User: The target is a stress-inducible protein from Papaver, possibly a single domain of it.

Target sequence: MKGAEAFQEKQYSLAALWYSKALEIAPTDATLLSNRSSCHAYKQKGLEALKDATECISLRPDWPKAHYRAGVALSILKMYGKAADAFLKGLKLDPENKELEDAFRMLMKLD

Starting nanobody, numbered sequentially: QVQLQESGGGLVQPGGSLRLSCAASGTTFSTNLVGWYRQAPGKERELVASIGSSGNTYYAESVEGRFTISRDNVKNTLYLQMNSLKPEDTAMYYCRDADTRSWGQGTQVTVSS

This is the structural model for those sequences.
């Protein structure tokens, strides 16, 4: 996939463009929305990342990754109460998920 | 100006119970990530429990099953019910609001025979 190749090369804007092209063809593909949310998050585009993650949740509410994407986007937006809720929702769906556990713990760590 | 005021600490025997409170002003707990931390002498401050805006909770393994975090959104107050207390729970307990990066001054809990 051309978007995945761009992502692996850390060309996140290019990856997002390819995912956007794919979404024109398959607008309800939750995997594509999750991938584009990740691209936006790497670019620190919190609002765009959240929009894609929210649509991803709407399509797949029982998918832990969708809630992870929302938590990351909300953290970029500094909405930490809502970010924690998103990560904890993902953990409720997959209690042994280390990615979600680590993200939640990082959120709660303070200096 | 955010102010967090803890209360409810004290001296208690092993197996006893305490209920901590944290009254907040200048912030709204119902929309924030809020929680309890503790710090024993010579140790790092550690997360004890937290509660998110939708009411989902998290507990440190060492307190799960014994402690219960809760929130009263009308009173803007965070609680920690501590049951089956052990000497290792002895610490200064702090209220934390992550969204405002605010800490309370702490309340001492001492569990001793």
């Amino acid at each position: 996939m051309k978007g995945a190749e761009a992502f692996q090369e850390k060309q996140y804007s290019l990856a997002a463009l390819w995912y956007s092209k794919a979404l024109e063809i398959a607008p309800t593909d939750a995997t594509l929305l999750s991938n584009r949310s990740s691209c936006h998050a790497y670019k620190q585009k919190g609002l765009e990342a959240l929009k894609d993650a929210t649509e991803c949740i709407s399509l797949r509410p029982d998918w832990p990754k969708a809630h992870y994407r929302a938590g990351v986007a909300l953290s970029i937006l500094k909405m930490y109460g809502k970010a924690a809720d998103a990560f904890l929702k993902g953990l409720k769906l997959d209690p042994e998920n280390k990615e979600l556990e680590d993200a939640f713990r990082m959120l709660m760590k303070l200096d | 100006q955010v102010q967090l005021q803890e209360s409810g600490g004290g001296l208690v025997q092993p197996g006893g119970s305490l209920r901590l409170s944290c009254a907040a002003s200048g912030t709204t707990f119902s929309t924030n990530l809020v929680g309890w931390y503790r710090q024993a002498p010579g140790k790092e401050r550690e997360l004890v429990a937290s509660i998110g805006s939708s009411g989902n909770t998290y507990y440190a393994e060492s307190v799960e099953g014994r402690f219960t975090i809760s929130r009263d959104n009308v009173k803007n107050t965070l609680y920690l019910q501590m049951n089956s207390l052990k000497p290792e729970d002895t610490a200064m307990y702090y209220c934390r609001d992550a969204d405002t990066r605010s800490w309370g001054q702490g309340t001492q809990v001492t569990v001793s025979s």

Advisor: All structures here are predicted, and each verdict on binding comes from a computed assessment of the interface rather than a measurement.

User: What does S50T/G52A do to the nanobody?

Advisor: The modelled interface improves greatly, and this mutant becomes the incumbent. Both changes lie in CDR2. T50 rests against target M108, as serine did. G52 only grazed target G81 and D85, whereas the methyl of A52 sits against A84 and D85. Binder S53 trades its side-chain hydrogen bond to target D85 for bonds to the backbone of G81 and K82. A snugger fit against this helix may be the reason, though neither change is tested alone.

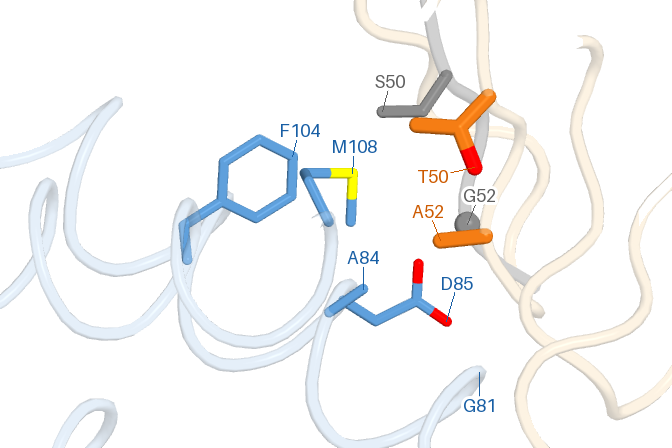
S50T and G52A beside target G81, A84, D85, F104 and M108, with old side chains gray, new ones orange and target residues blue. Dashes in these pictures mark polar contacts in a single prediction; the description keeps to bonds found in a majority of the models.

User: How about A52S/N56E on top of that?

Advisor: It underperforms the incumbent in silico. S52 adds a hydrogen bond to target D85. In CDR2, N56 bonded to both D85 and K92 of the target; E56 forms a salt bridge with K92 and still touches L88, but gives up D85. Binder S53 also loses its bonds to the target backbone. Placing one carboxylate near another may cost more than the salt bridge returns.

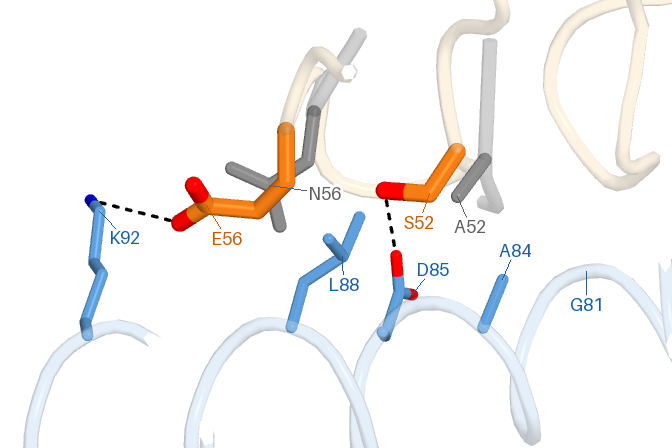
A52S and N56E with target G81, A84, D85, L88 and K92.

User: And N56L?

Advisor: This mutant is far less likely to bind, by the model. Leucine keeps the contact with target L88 but cannot hydrogen-bond to D85 or K92, and binder S53 loses backbone contacts too. Despite the neighboring target leucine, the site appears to want a polar group.

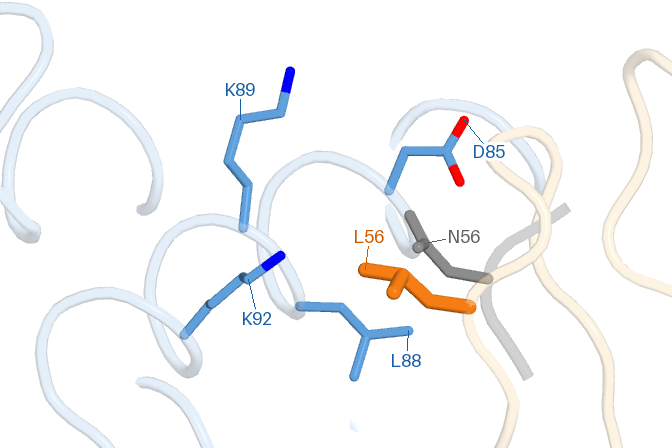
N56L with target D85, L88, K89 and K92.

User: What happens with L33I, in CDR1?

Advisor: The modelled interface deteriorates. L33 lay against target Y80, A84, L107 and M108. Isoleucine keeps A84 and M108 and picks up G81, but leaves the other two. Binder Y58 gains a hydrogen bond to target E101, while A52 slips off target A84. Branching close to the backbone may fit this spot less well.

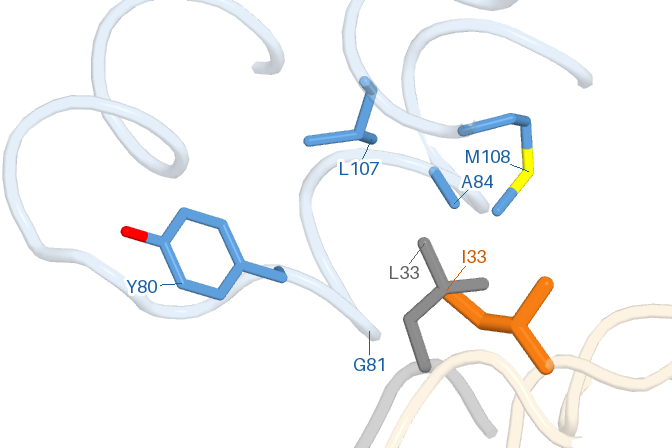
L33I with target Y80, G81, A84, L107 and M108.

User: What about S53R/R101T?

Advisor: The pair is predicted to diminish binding. The nanobody adopts a different pose: S53 sat against target G81, K82 and D85, but R53 ends up at M108 and K109. In CDR3, R101 only brushed target Y80, and T101 finds no consistent partner. Arginine may be too bulky for the close approach that serine allowed.

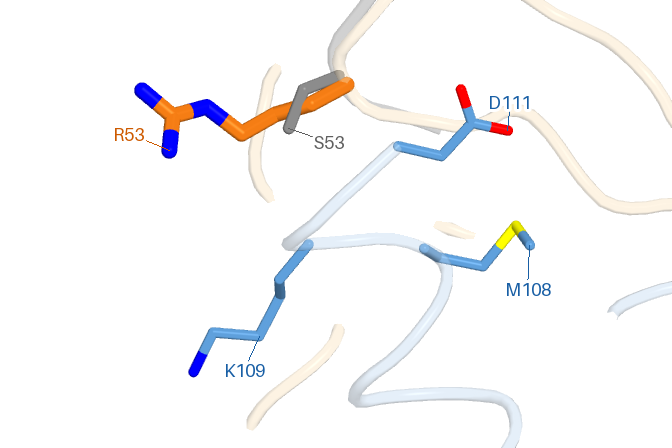
S53R with target M108, K109 and D111, the old binder superimposed on the new pose.

User: How does G55R/R96K fare?

Advisor: It outperforms in silico and takes over as the incumbent, carrying S50T/G52A with it. In CDR3, R96 made only glancing contact near the target's C-terminus, while K96 hydrogen-bonds to the backbone of target L110. R55, in CDR2, merely skims target D85, as glycine did, and binder S53 sheds some bonds to the target backbone. The lysine's bond is the visible gain, but the credit belongs to the pair.

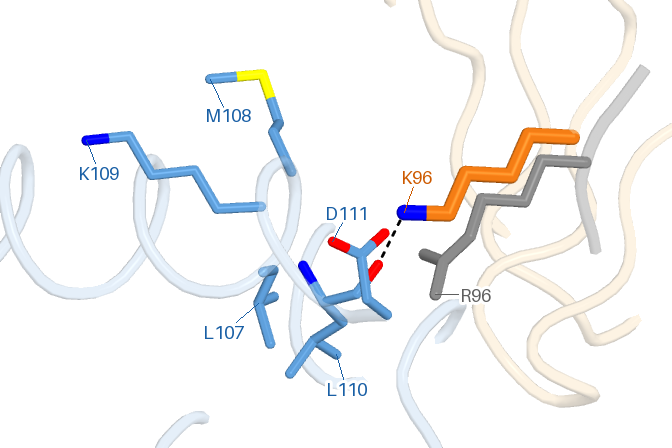
R96K with target L107, M108, K109, L110 and D111.

User: What does N56L do in this background?

Advisor: It is again predicted to be very damaging. The contact with target L88 survives and the hydrogen bond to D85 goes, while binder A52 pulls away from target A84 and D85. The same result in two backgrounds strengthens the case for a polar side chain here.

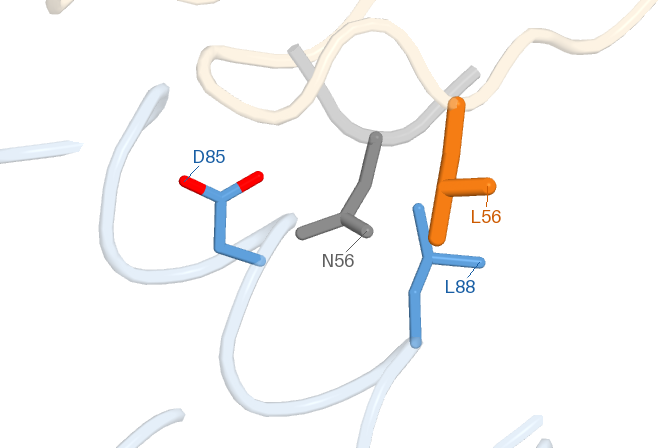
N56L with target D85 and L88.

User: And D99H, in CDR3?

Advisor: The modelled interface deteriorates sharply. D99 accepted hydrogen bonds from the backbone of target Y80 and G81; histidine only leans on Y80. These residues lie at the start of a helix, where exposed backbone NH groups suit a carboxylate, so the change probably removes a helix cap.

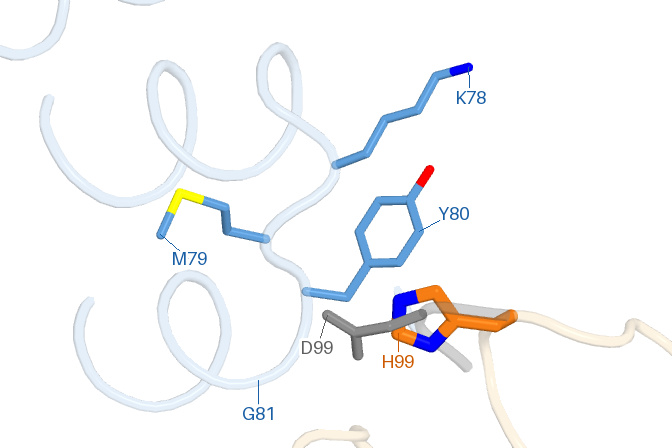
D99H with target K78, M79, Y80 and G81.

User: What about S54R/K96R?

Advisor: By the model, binding becomes much less likely. In CDR2, R54 replaces serine's side-chain hydrogen bond to target D85 with a salt bridge. R96 keeps the bond to the backbone of target L110 and adds a salt bridge to D111. Binder S53 loses touch with target K82, and binder Y58 its bond to target R105, but the contacts do not really explain so large a drop. Added charge pairs are no guarantee of a better prediction.

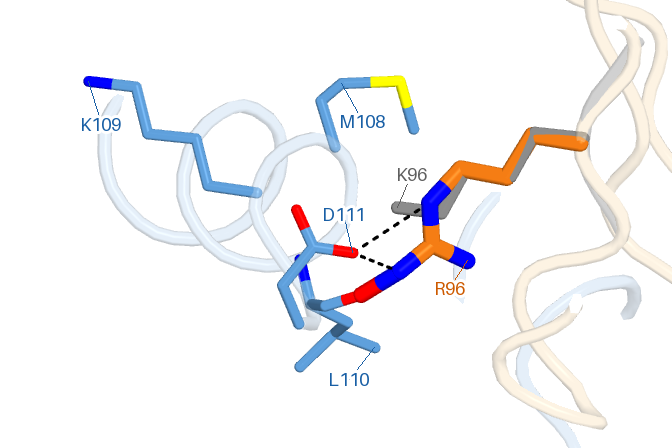
K96R with target M108, K109, L110 and D111.

User: And L33I/S54R?

Advisor: This mutant underperforms badly in silico. The model cannot place the nanobody with confidence, so nothing reliable can be said about what replaces the packing of L33 or the bonds from S54 to target D85. L33I was already unfavorable alone in an earlier background, and R54 may compound it.

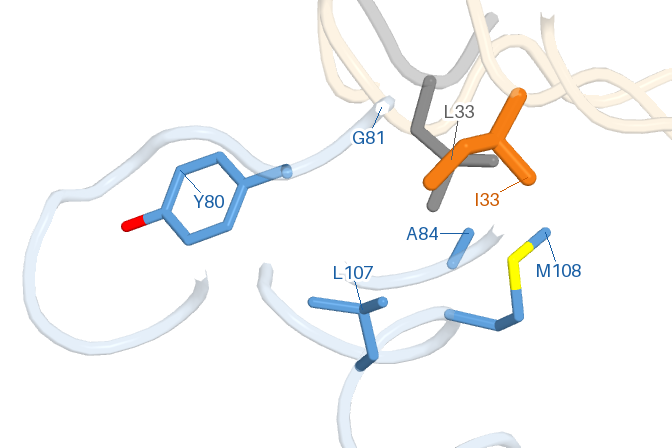
L33I with target Y80, G81, A84, L107 and M108.

User: What comes of S54G/D99T?

Advisor: Predicted binding diminishes. G54 still bonds to target D85 through its backbone, but the serine hydroxyl is gone. T99 hardly reaches target Y80 and loses the bonds that aspartate made at the start of the helix. Binder K96 also lets go of target L110. Either change could be responsible, since each removes a polar contact.

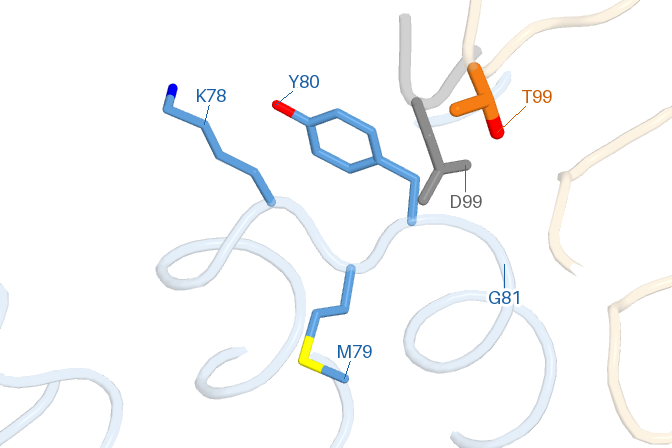
D99T with target K78, M79, Y80 and G81.

User: How does S54R/N56W do?

Advisor: It is far less likely to bind, by the model. No dependable pose emerges. Both original side chains were small hydrogen-bonding partners of target D85, and two bulky replacements plausibly crowd CDR2 off that helix.

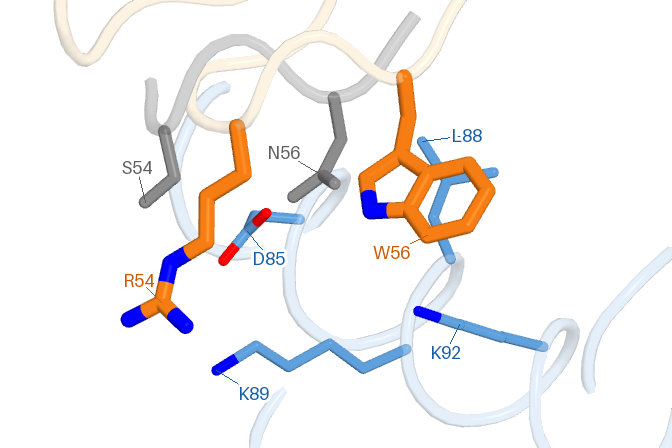
S54R and N56W with target D85, L88, K89 and K92.

User: What about N32L/R101H?

Advisor: The pair is predicted to be highly damaging. N32, in CDR1, scarcely met target G81, but in the incumbent R101 lies against target D111 and bonds to its backbone. Neither replacement holds a lasting contact. Binder K96 and D99 also lose bonds to the backbone of target L110 and Y80, respectively. Histidine may lack the reach of arginine, though L32 could contribute to the loss.

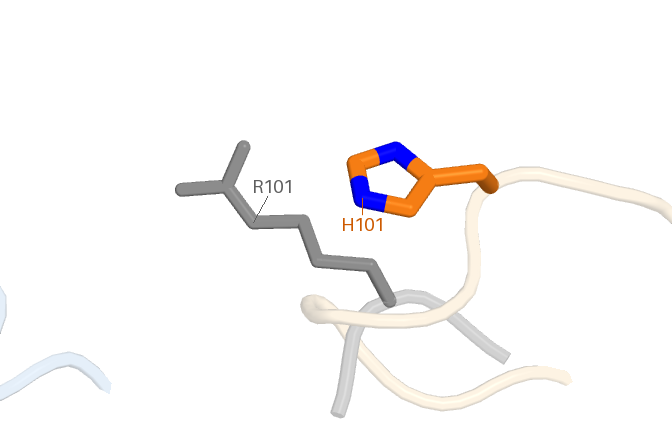
R101H, with the old binder superimposed on the new pose and no target residue near enough to draw.

User: And S54W/D99N?

Advisor: The modelled interface becomes much worse. W54 lies against target D85 and keeps the backbone bond, but loses the one from the hydroxyl. N99 stays on target Y80 without bonding to the backbone of Y80 or G81. Asparagine is about the size of aspartate, which hints that the charge matters, although the tryptophan clouds the comparison.

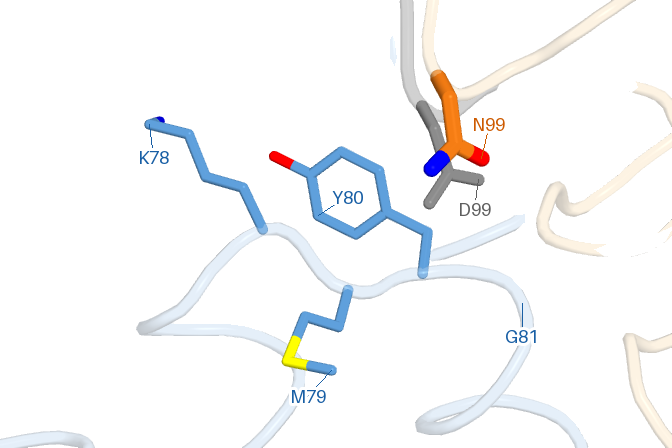
D99N with target K78, M79, Y80 and G81.

User: What does L33P do?

Advisor: It is predicted to diminish binding severely. Leucine touched target Y80, A84 and L107, whereas with proline the model settles on no trustworthy arrangement. Proline has little reach and no backbone NH, so it may both leave a gap and distort the end of CDR1.

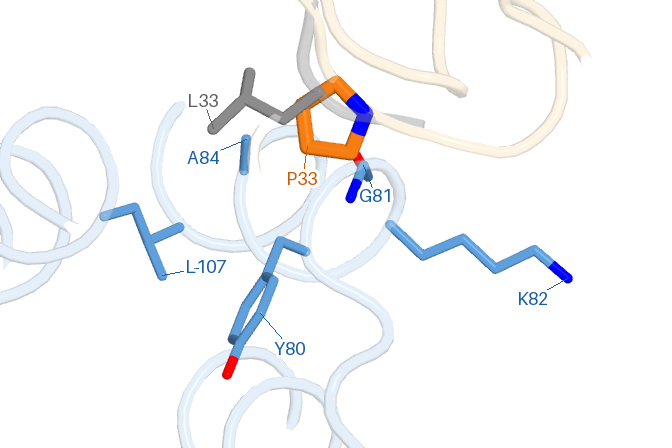
L33P with target Y80, G81, K82, A84 and L107, the mutant superimposed on the earlier design's pose.

User: How about S54F/N56T?

Advisor: In silico, it falls far short of the incumbent. F54 makes only faint contact with target D85, and T56 touches L88 without reaching D85, so both positions lose their hydrogen bonds to it. Binder A52 comes off the helix as well. A new salt bridge between binder K96 and target D111 apparently cannot compensate.

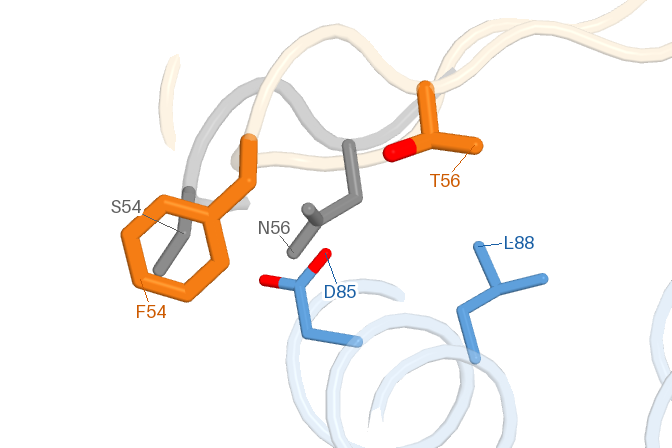
S54F and N56T with target D85 and L88.

User: And L33N/R101L?

Advisor: The model rates it much less likely to bind. The pose is too uncertain for new contacts to be read. Asparagine may fill the space beside target A84 less well than leucine, and L101 has no side-chain donor for the backbone of target D111. Their effects cannot be separated.

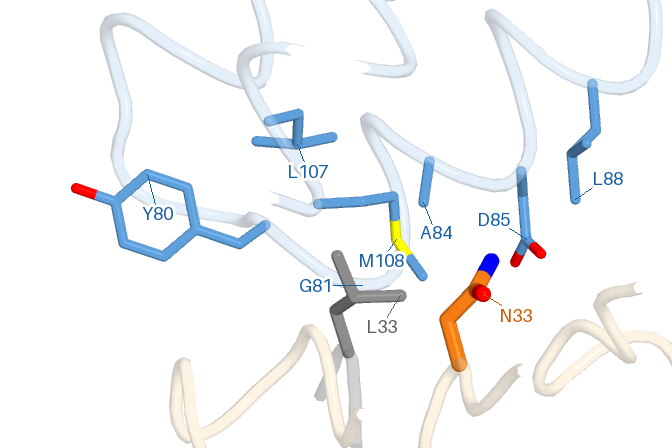
L33N with target Y80, G81, A84, D85, L88, L107 and M108.

User: What about T50I?

Advisor: This change is predicted to be strongly damaging. In the incumbent, T50 lightly touches target F104 and M108; with isoleucine, no convincing complex forms in the model. Although those neighbors are hydrophobic, there may be no room for a larger side chain, or the hydroxyl may support the nanobody's own structure.

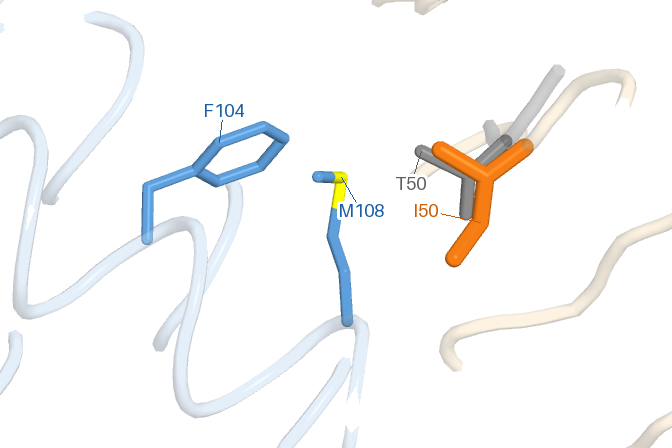
T50I with target F104 and M108.

User: And L33H?

Advisor: It is predicted to boost binding greatly, and becomes the incumbent. Where leucine touched target Y80, A84 and L107, histidine lies against G81, A84, D85, L88, F104 and M108, and hydrogen-bonds to D85. The binder's T31 gains a backbone bond to target K82, T50 settles on F104, and S53 bonds to D85 while leaving G81. The ring seems able to span both target helices while offering a polar nitrogen to the aspartate, a combination that the other residues tried here do not achieve.

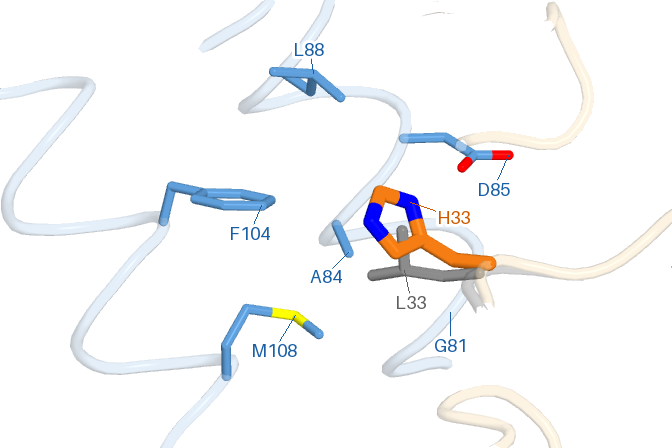
L33H with target G81, A84, D85, L88, F104 and M108, the old binder superimposed on the new pose.

User: Which design is best overall?

Advisor: The one carrying L33H/S50T/G52A/G55R/R96K. It has a confidently modelled interface and far outperforms the starting nanobody in silico.

Its sequence: QVQLQESGGGLVQPGGSLRLSCAASGTTFSTNHVGWYRQAPGKERELVATIASSRNTYYAESVEGRFTISRDNVKNTLYLQMNSLKPEDTAMYYCKDADTRSWGQGTQVTVSS

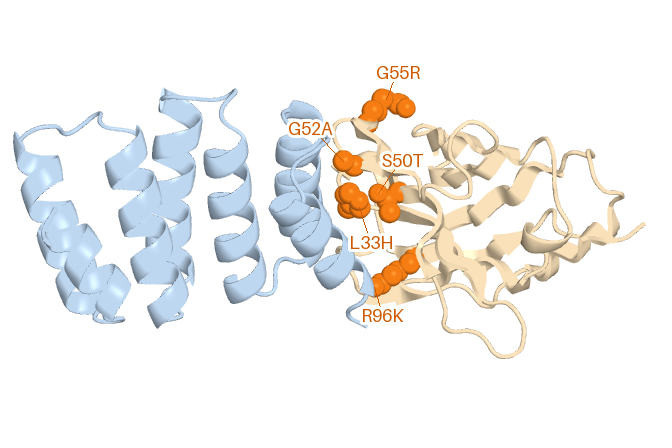
The whole final complex, with the target pale blue, the binder pale orange and the side chains that differ from the start as orange spheres.

User: So what does this target want from a binder?

Advisor: The predictions favor a close fit across two target helices, with compact polar groups around D85. Histidine at binder position 33 both packs and hydrogen-bonds there, the clearest gain from a single change. In CDR2, the preferred residues are small ones at 50, 52 and 53, serine at 54 and asparagine at 56. The evidence for S54 comes only from paired changes, and its bonds to D85 are not evident in the final model.

On the target's other helix, binder L47 and Y37 meet M108, while Y58 covers F104 and bonds to E101 and R105; these positions were never varied. In CDR3, the predictions favor aspartate at 99, which ends up against target G81 and in a salt bridge with K82, and the long basic side chains of K96 and R101, which reach the backbone of target L110 and D111.

They argue against bulk at binder positions 50, 53 and 54, leucine at 56, isoleucine or proline at 33, replacing D99, and counting on an extra salt bridge to make up for a disturbed fit.